Reading a predicted interface: substitutions in a 64-residue minibinder against a phytanoyl-CoA dioxygenase family protein

The target is a phytanoyl-CoA dioxygenase family protein from Thalassolituus sp., and the sequence here may be one domain of it. Enzymes of this family typically use iron and 2-oxoglutarate to oxidize their substrates. Every structure and every binding outcome below was computed by a prediction model; nothing was measured.

Target sequence: SDVCSSDLVGSILREGEGQLGLHADANWIPAPFPEHNTVLTFCMPCEGMTDEGGATRVVHGSQSHRRHPMPEELEDIGHVPIEVEKGSVAVWDQAVWHSGGIRSIPGTRTVLHATYQRLYTQPIDDYTYLLNDEEYVKSASKELLGLIGAELFFGTANENRGVDLVKFMKSTMLSKR

The site is mostly a sheet surface. Target strands supply L40, F42, M44, V89, V91, L112, A114 and Y116, a largely nonpolar and partly aromatic patch. Around it lie loops with a different character: H60 and G61 on one side, and I82, V84, E85, K86 and G87 on another, where charges and exposed backbone are available.

Starting binder: SYIVLRLKDTDMPTKEFLAVALGDMREYERLFNRVMRASGKTLSELAEILRKMNPGVEVILVDA

The predicted pose of the binder on its target:
């Protein structure tokens, strides 16, 4: 019922690097974005993050626009750093506008971004190599395999992936109370 | 707006996040399974769900 896909991205940010322009995470989703969450992004800064360290910046309330920023909104828009300690996780949905900050101090920081996406979205990562790895598939949980794309809806090339359309229609194609 | 999950001294999620950062896919799965029950909600509703599911974790909705 709550089938999702996920992406996992690790980044190392250096002095003067890492600025990604203002954006929303709803990749390839036409505006207006759905009112329900469709992408949840978990930002896990391994050392925490600070403004001088290049922390992610966010535009408060921007999720209500339910669209990507317009080009003219990339300037003169108020954004603030997400400053958190080591061991914290920052979470935003598909519609929150955010950007990378510029790191102005020496050294590096490591950040792990993990996302959950609705099945009808396309993940950024290509997990087909993991799904073709027999040992990985045997050892991974069903939930993890589902998150990386193992549950095909209309499997036509492999009898192990077929869908019972009658059961599917009864379980998924009617509104729920 | 955004949510902060603040992992304190007694917080088991800190170990889970460190395991994910070190590439432990089982901890990644465990974290995401907690979030699956929160999907389909606004950020405010998500914060409440996460707070109820993780009593040892401080959950803050930052909505300046």

In its predicted pose, binder strand 1 (Y2 to L7) runs along the target's V89 and V91 with backbone hydrogen bonds, while helices 1 and 2 lay F17, V20, Y28 and F32 over the nonpolar patch. Each design below is made from the best design so far and compared with it.

The first design combines F17Y and L22R in helix 1 with K41L in a loop. It comes out behind in the prediction. F17 had rested on the target's M44 and V89, L22 had no steady partner, and K41 only grazed N37. The model gives no dependable placement for the variant, so its new contacts can't be read. Tyrosine's added hydroxyl may suit the nonpolar spot under F17 less well, but the three changes are not separated.

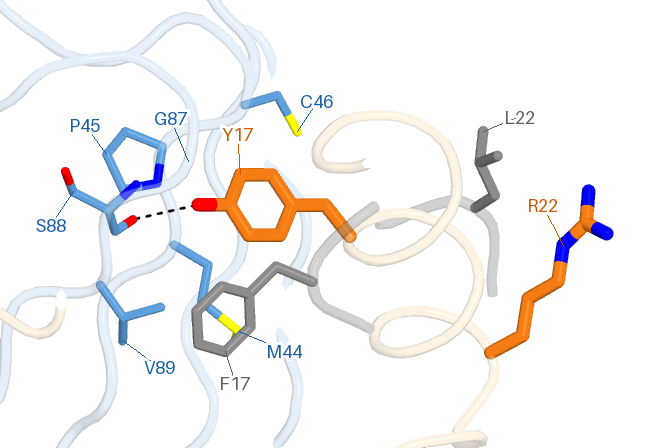
Close-up of F17Y and L22R, with the old side chain in gray, the new one in orange and the target's residues, including M44, C46 and V89, in blue. Here and below, any dashes link polar atoms that lie close in one sampled model; the text follows the consensus of the predictions, so the two can differ.

Next come Y28F in helix 2, K41L again, and V62I in strand 2. Predicted affinity is lower. Y28 had sat against the target's A114 and V62 against H60. The substitutions are chemically mild, and without a trustworthy pose the contacts don't explain the drop.

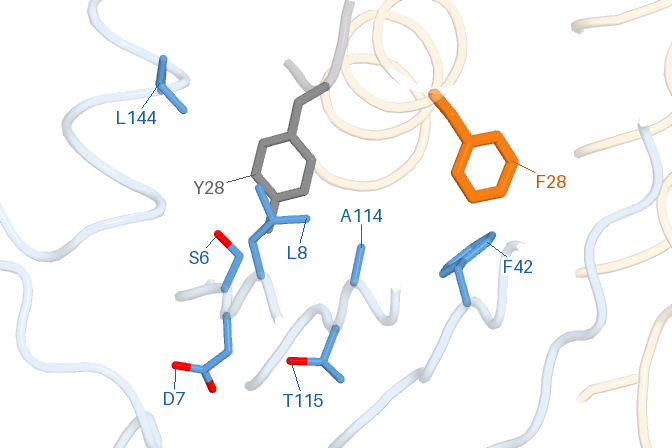
Close-up of Y28F, the variant laid onto the earlier design's pose, with target residues including L8, F42 and A114.

Another design carries Y2F and I3V in strand 1, A38E in helix 2 and L46A in helix 3. It ranks lower. Y2 had covered the target's V58, H60 and I82, I3 had shared a backbone hydrogen bond with V91, and A38 and L46 had only light contact, with N37 and L40. The new pose is too uncertain to describe. L46A does shorten a nonpolar side chain near L40, which may contribute.

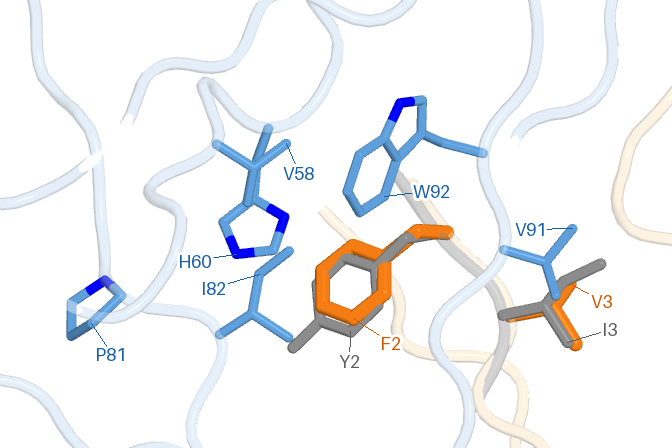
Close-up of Y2F and I3V, with target residues including V58, H60, I82 and V91.

The following design has Y2M and V4N in strand 1, L46Y in helix 3 and D63S in the C-terminal loop. The result is a predicted loss. V4 had been in contact with the target's V84, and D63 had lightly met H60. Asparagine is polar where valine met another valine, a plausible mismatch, though the variant's own contacts remain unresolved.

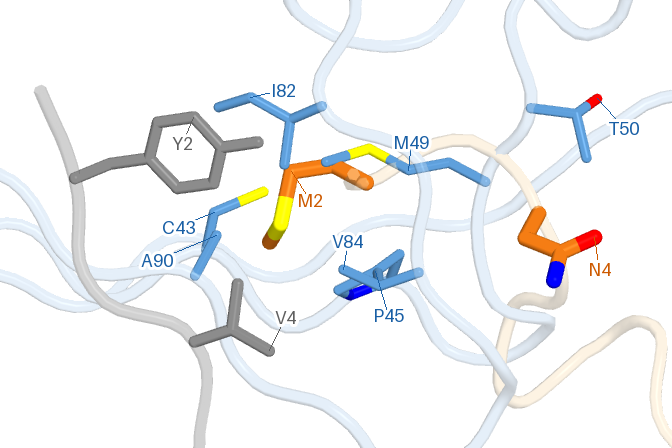
Close-up of Y2M and V4N, the variant laid onto the earlier design's pose, with target residues including I82, V84 and A90.

Y2F returns, now with L5E in strand 1 and L18P in helix 1. This one also comes out behind in the prediction. L5 had nestled against the target's V89 and V91 while its backbone bonded to V89; L18 had no steady contact. No reliable pose emerges. A likely contributor is L5E, which would put a negative charge beside two valines.

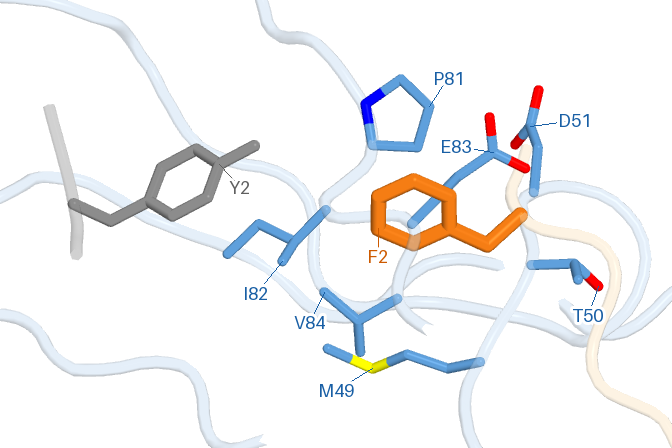
Close-up of Y2F, the variant laid onto the earlier design's pose, with target residues including P81, I82 and V84.

Y2K is tried alone, so its effect can be isolated. Predicted affinity is lower. The tyrosine had covered the target's V58, H60 and I82; where the lysine goes is not confidently predicted. Swapping an aromatic ring for a charged, flexible chain probably suits the nonpolar V58 and I82 poorly.

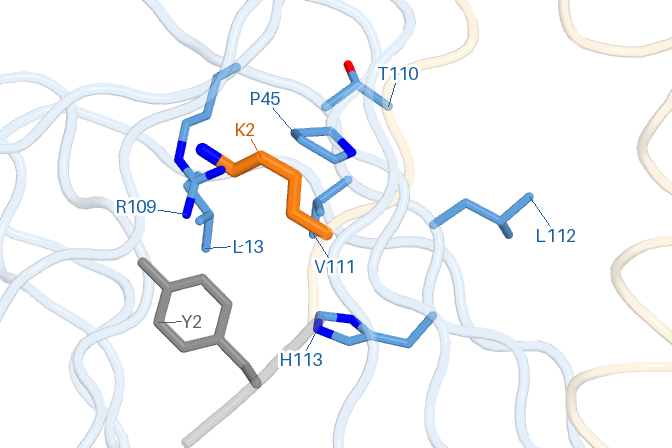
Close-up of Y2K, the variant laid onto the earlier design's pose, with target residues including P45, V111 and L112.

Position 2 changes again in a design with Y2V, E29M in helix 2 and L43R in helix 3. It ranks lower than the best design so far. E29 had stood near the target's E143, a like charge, and L43 had leaned on Q63 and D93. The variant's contacts can't be read. Valine is much smaller than tyrosine, so it may cover less of the surface around H60, but L43R could matter as well.

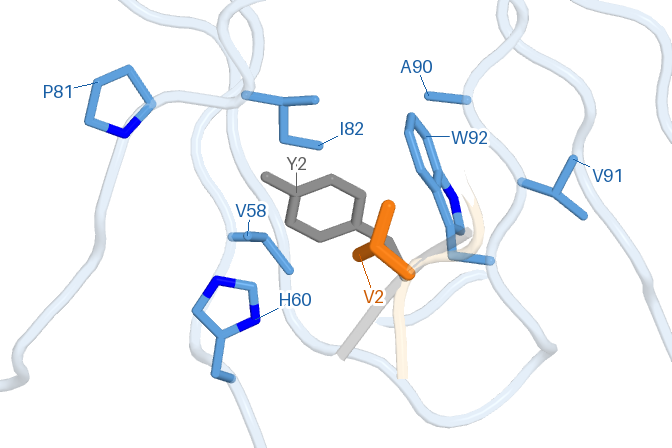
Close-up of Y2V, with target residues including V58, H60, I82 and V91.

L5P, L31D in helix 2, G40M in a loop and V62L in strand 2 are combined next. The prediction is a loss. L5 had supplied both a nonpolar side chain and a backbone hydrogen bond to the target's V89. Proline has no backbone N-H to give, which may disturb strand pairing here. L31 had no steady target contact, G40 only brushed H36, N37 and R118, and the new pose is not dependable.

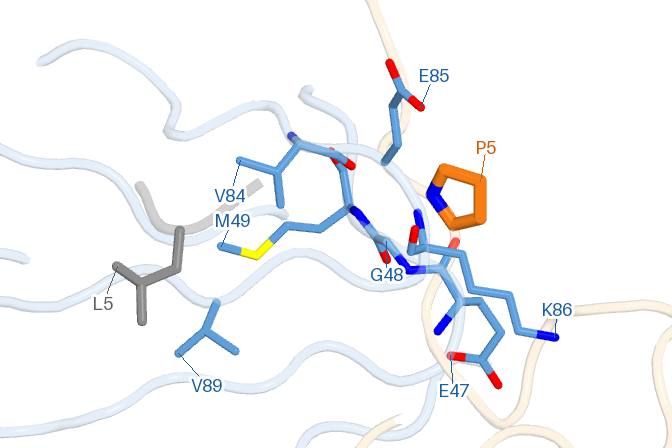
Close-up of L5P, the variant laid onto the earlier design's pose, with target residues including V84, E85, K86 and V89.

The next design holds V4M, Y28I, G40L and A64H. Again the variant comes out behind in the prediction. V4 had met the target's V84, Y28 had met A114, and A64 had touched H60. With four changes and no settled pose, blame can't be assigned, though Y28I does remove an aromatic ring from the helix 2 face.

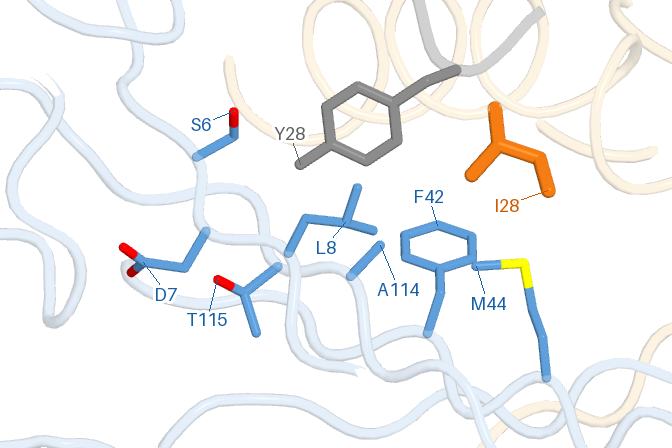
Close-up of Y28I, the variant laid onto the earlier design's pose, with target residues including L8, F42 and A114.

V4I, E29Y and A64G follow. Predicted affinity is about level, so the best design so far stays. This pose is readable: I4 keeps the contact with the target's V84, Y29 reaches Y116 and L147, and the backbone of G64 hydrogen-bonds to H60. Against that, S1 loses its bond to G61, M25 leaves L144 and L43 leaves Q63. Gains and losses may simply offset.

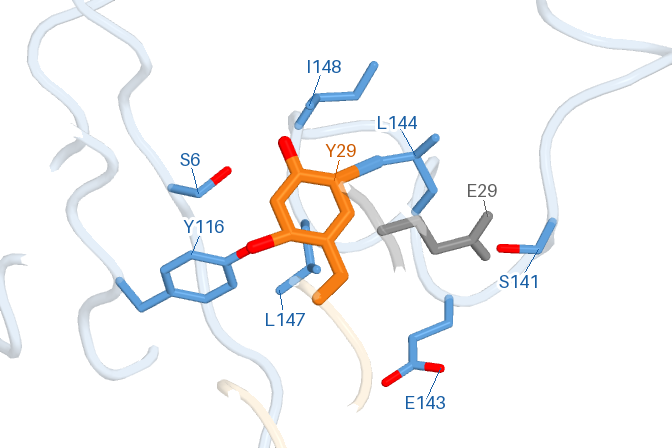
Close-up of E29Y, with target residues including Y116, E143, L144 and L147.

M25L in helix 2 is made alone. It ranks about the same, and the design is not carried forward. The methionine had touched the target's L144; the leucine finds no steady partner. L22 gains L112 while L43 loses Q63. Exchanging one nonpolar side chain for another is a small change, in keeping with the small effect.

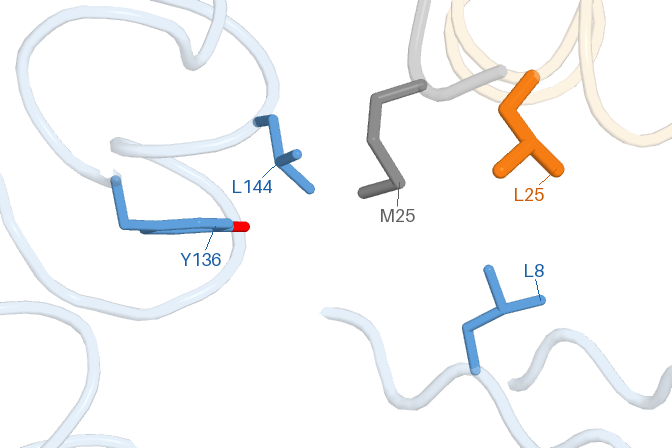
Close-up of M25L, with target residues L8, Y136 and L144.

M25L appears again, joined by L22R, E29R and L46I. This is a large predicted gain, and the design becomes the best so far. The pose shifts: L25 now meets the target's L8, R29 lies against C4, Y116 and L147, and R26 reaches E143. R22 has no steady contact, and I46 still only skims N37 and L40. Replacing E29 removes a like charge near E143 and adds an opposite one, which may help. M25L alone was neutral, so it does not account for the gain by itself; the other three are not separated.

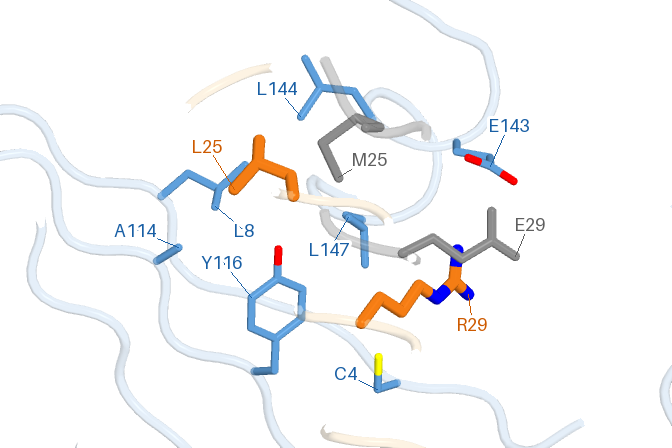
Close-up of M25L and E29R, the old binder laid onto the new pose, with target residues including L8, Y116, E143 and L147.

T10P, in the loop after strand 1, is a single substitution on that design. It comes out ahead in the prediction and is carried forward. T10 had only glanced off the target's E85 and K86; P10 settles against K86. The pose moves too: D11 forms a salt bridge with K86, I3 gains V91 and P13 gains M44, while the M12 and L25 backbone hydrogen bonds disappear. The new pairing of opposite charges at K86 may be part of the benefit.

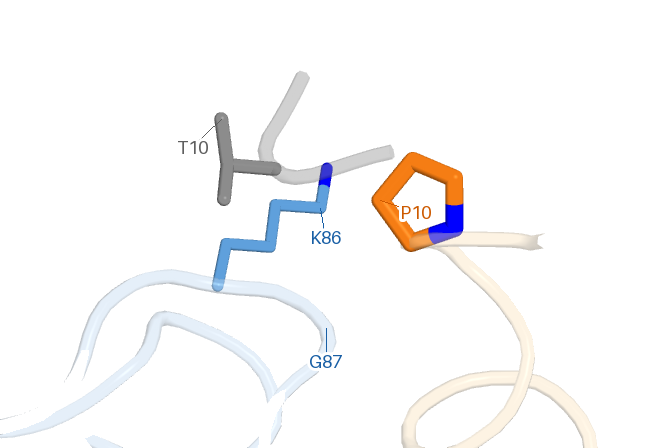
Close-up of T10P, the old binder laid onto the new pose, with target residues K86 and G87.

Now L5W joins L25W and V35M, the last two in helix 2. The predicted loss is large. Yet W5 keeps its backbone bond to the target's V89 and touches F42, W25 reaches L8, Y127 and L130, and M35 gains F42. W5 no longer meets V91, and P13 loses G87, but the contacts don't explain so big a drop.

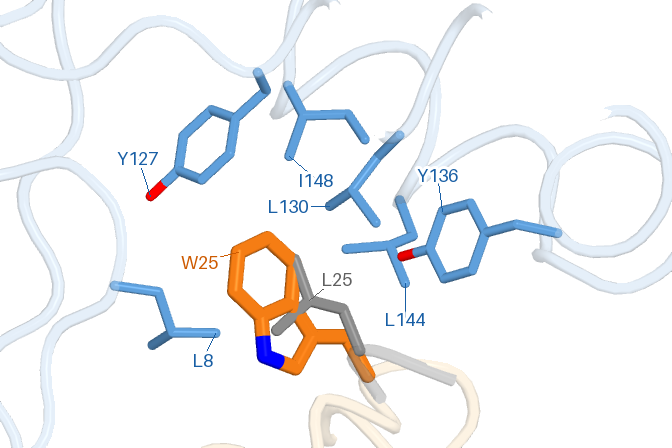
Close-up of L25W, with target residues including L8, Y127, L130 and L144.

The next design brings E16L in helix 1, R26E in helix 2 and E58R in strand 2. Predicted affinity is far higher, and this becomes the best design so far. E16 had scarcely met the target's L112; L16 sits on M44, a nonpolar match that may help. R26 had hydrogen-bonded to S139, a contact E26 does not replace, and position 58 has no steady partner either way. The pose shifts, with Y2 gaining H60, L5 gaining F42 and Y28 gaining L112, so the gain belongs to the set.

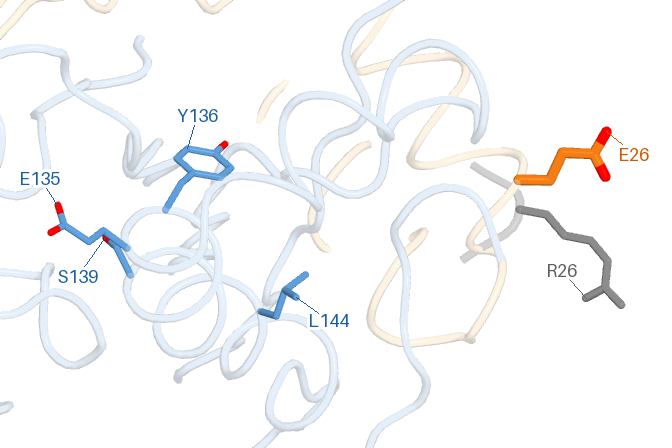
Close-up of R26E, with target residues E135, Y136, S139 and L144.

S1Q, I3T and R6Y at strand 1 and its leading loop are combined with F17V in helix 1. The design ranks far lower. S1 had bonded to H60 and G61 of the target, R6 had a salt bridge with E85, and F17 had filled a pocket of G10, C46, T110, V111 and L112. The variant's pose is unreliable. R6Y removes the positive charge facing E85, one likely cost among several.

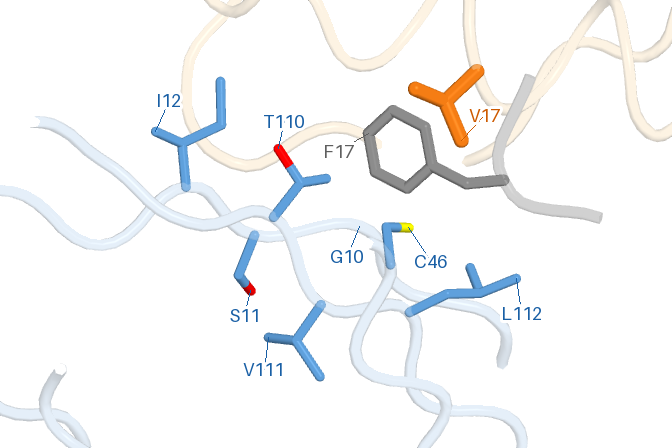
Close-up of F17V, with target residues including G10, C46, V111 and L112.

V4I and L7H in strand 1 are paired with F32V in helix 2 and R51K in helix 3. Here too the predicted loss is large. I4 holds the target's V84 and adds A90, and H7 keeps its backbone bond to G87. But V32 only grazes Y116, where F32 had also covered F42 and M44, and K51 loses E35. Valine's smaller size probably leaves part of that patch uncovered. The pose also shifts, and Y2 loses H60.

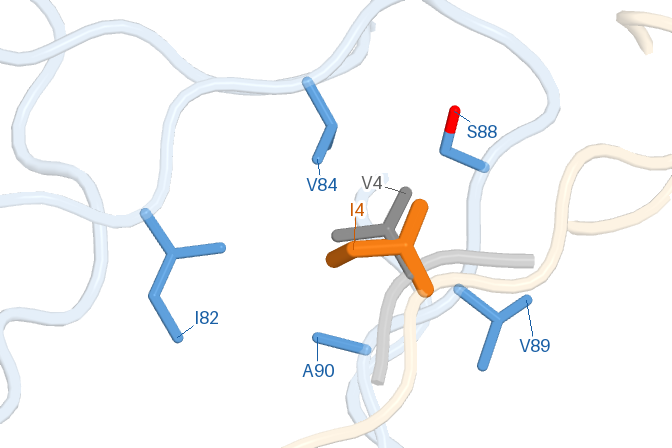
Close-up of V4I, with target residues including I82, V84, V89 and A90.

The best design overall is therefore the one that added E16L, R26E and E58R. It also carries T10P, L22R, M25L, E29R and L46I, and its predicted affinity is far higher than the starting binder's.

Final binder: SYIVLRLKDPDMPTKLFLAVARGDLEEYRRLFNRVMRASGKTLSEIAEILRKMNPGVRVILVDA

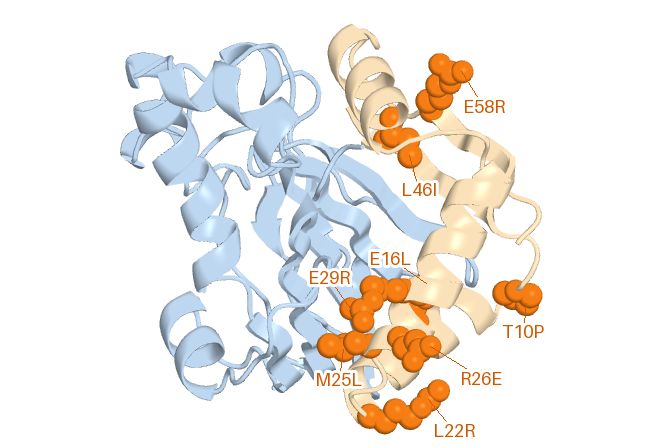
The whole final complex, target in pale blue and binder in pale orange, with the side chains that differ from the start as orange spheres.

What does this target want from a binder? The predictions favor a first strand that pairs by backbone with the target's V89, V91 and G87, with nonpolar side chains at positions 4 and 5. Isoleucine at 4 was level in one set, while charge, proline or tryptophan at 5 appeared only in losing sets. Position 2 favors tyrosine over V58, H60 and I82: lysine lost on its own, and F, M and V lost in company. Helices 1 and 2 should offer large nonpolar or aromatic groups to the central patch, with F17, Y28 and F32 as the anchors; every replacement tried there lost, though never alone. Leucine at 16 fits the same pattern. At the rim, charge should be matched: R6 with E85, D11 with K86, and perhaps a positive residue at 29 near E143. Proline at 10 is the clearest single gain. What to avoid, as far as these predictions go, is polar or charged side chains facing the valines, and trimming the aromatic anchors. Positions 22 and 58 touch nothing steadily, so their share in the gains remains open.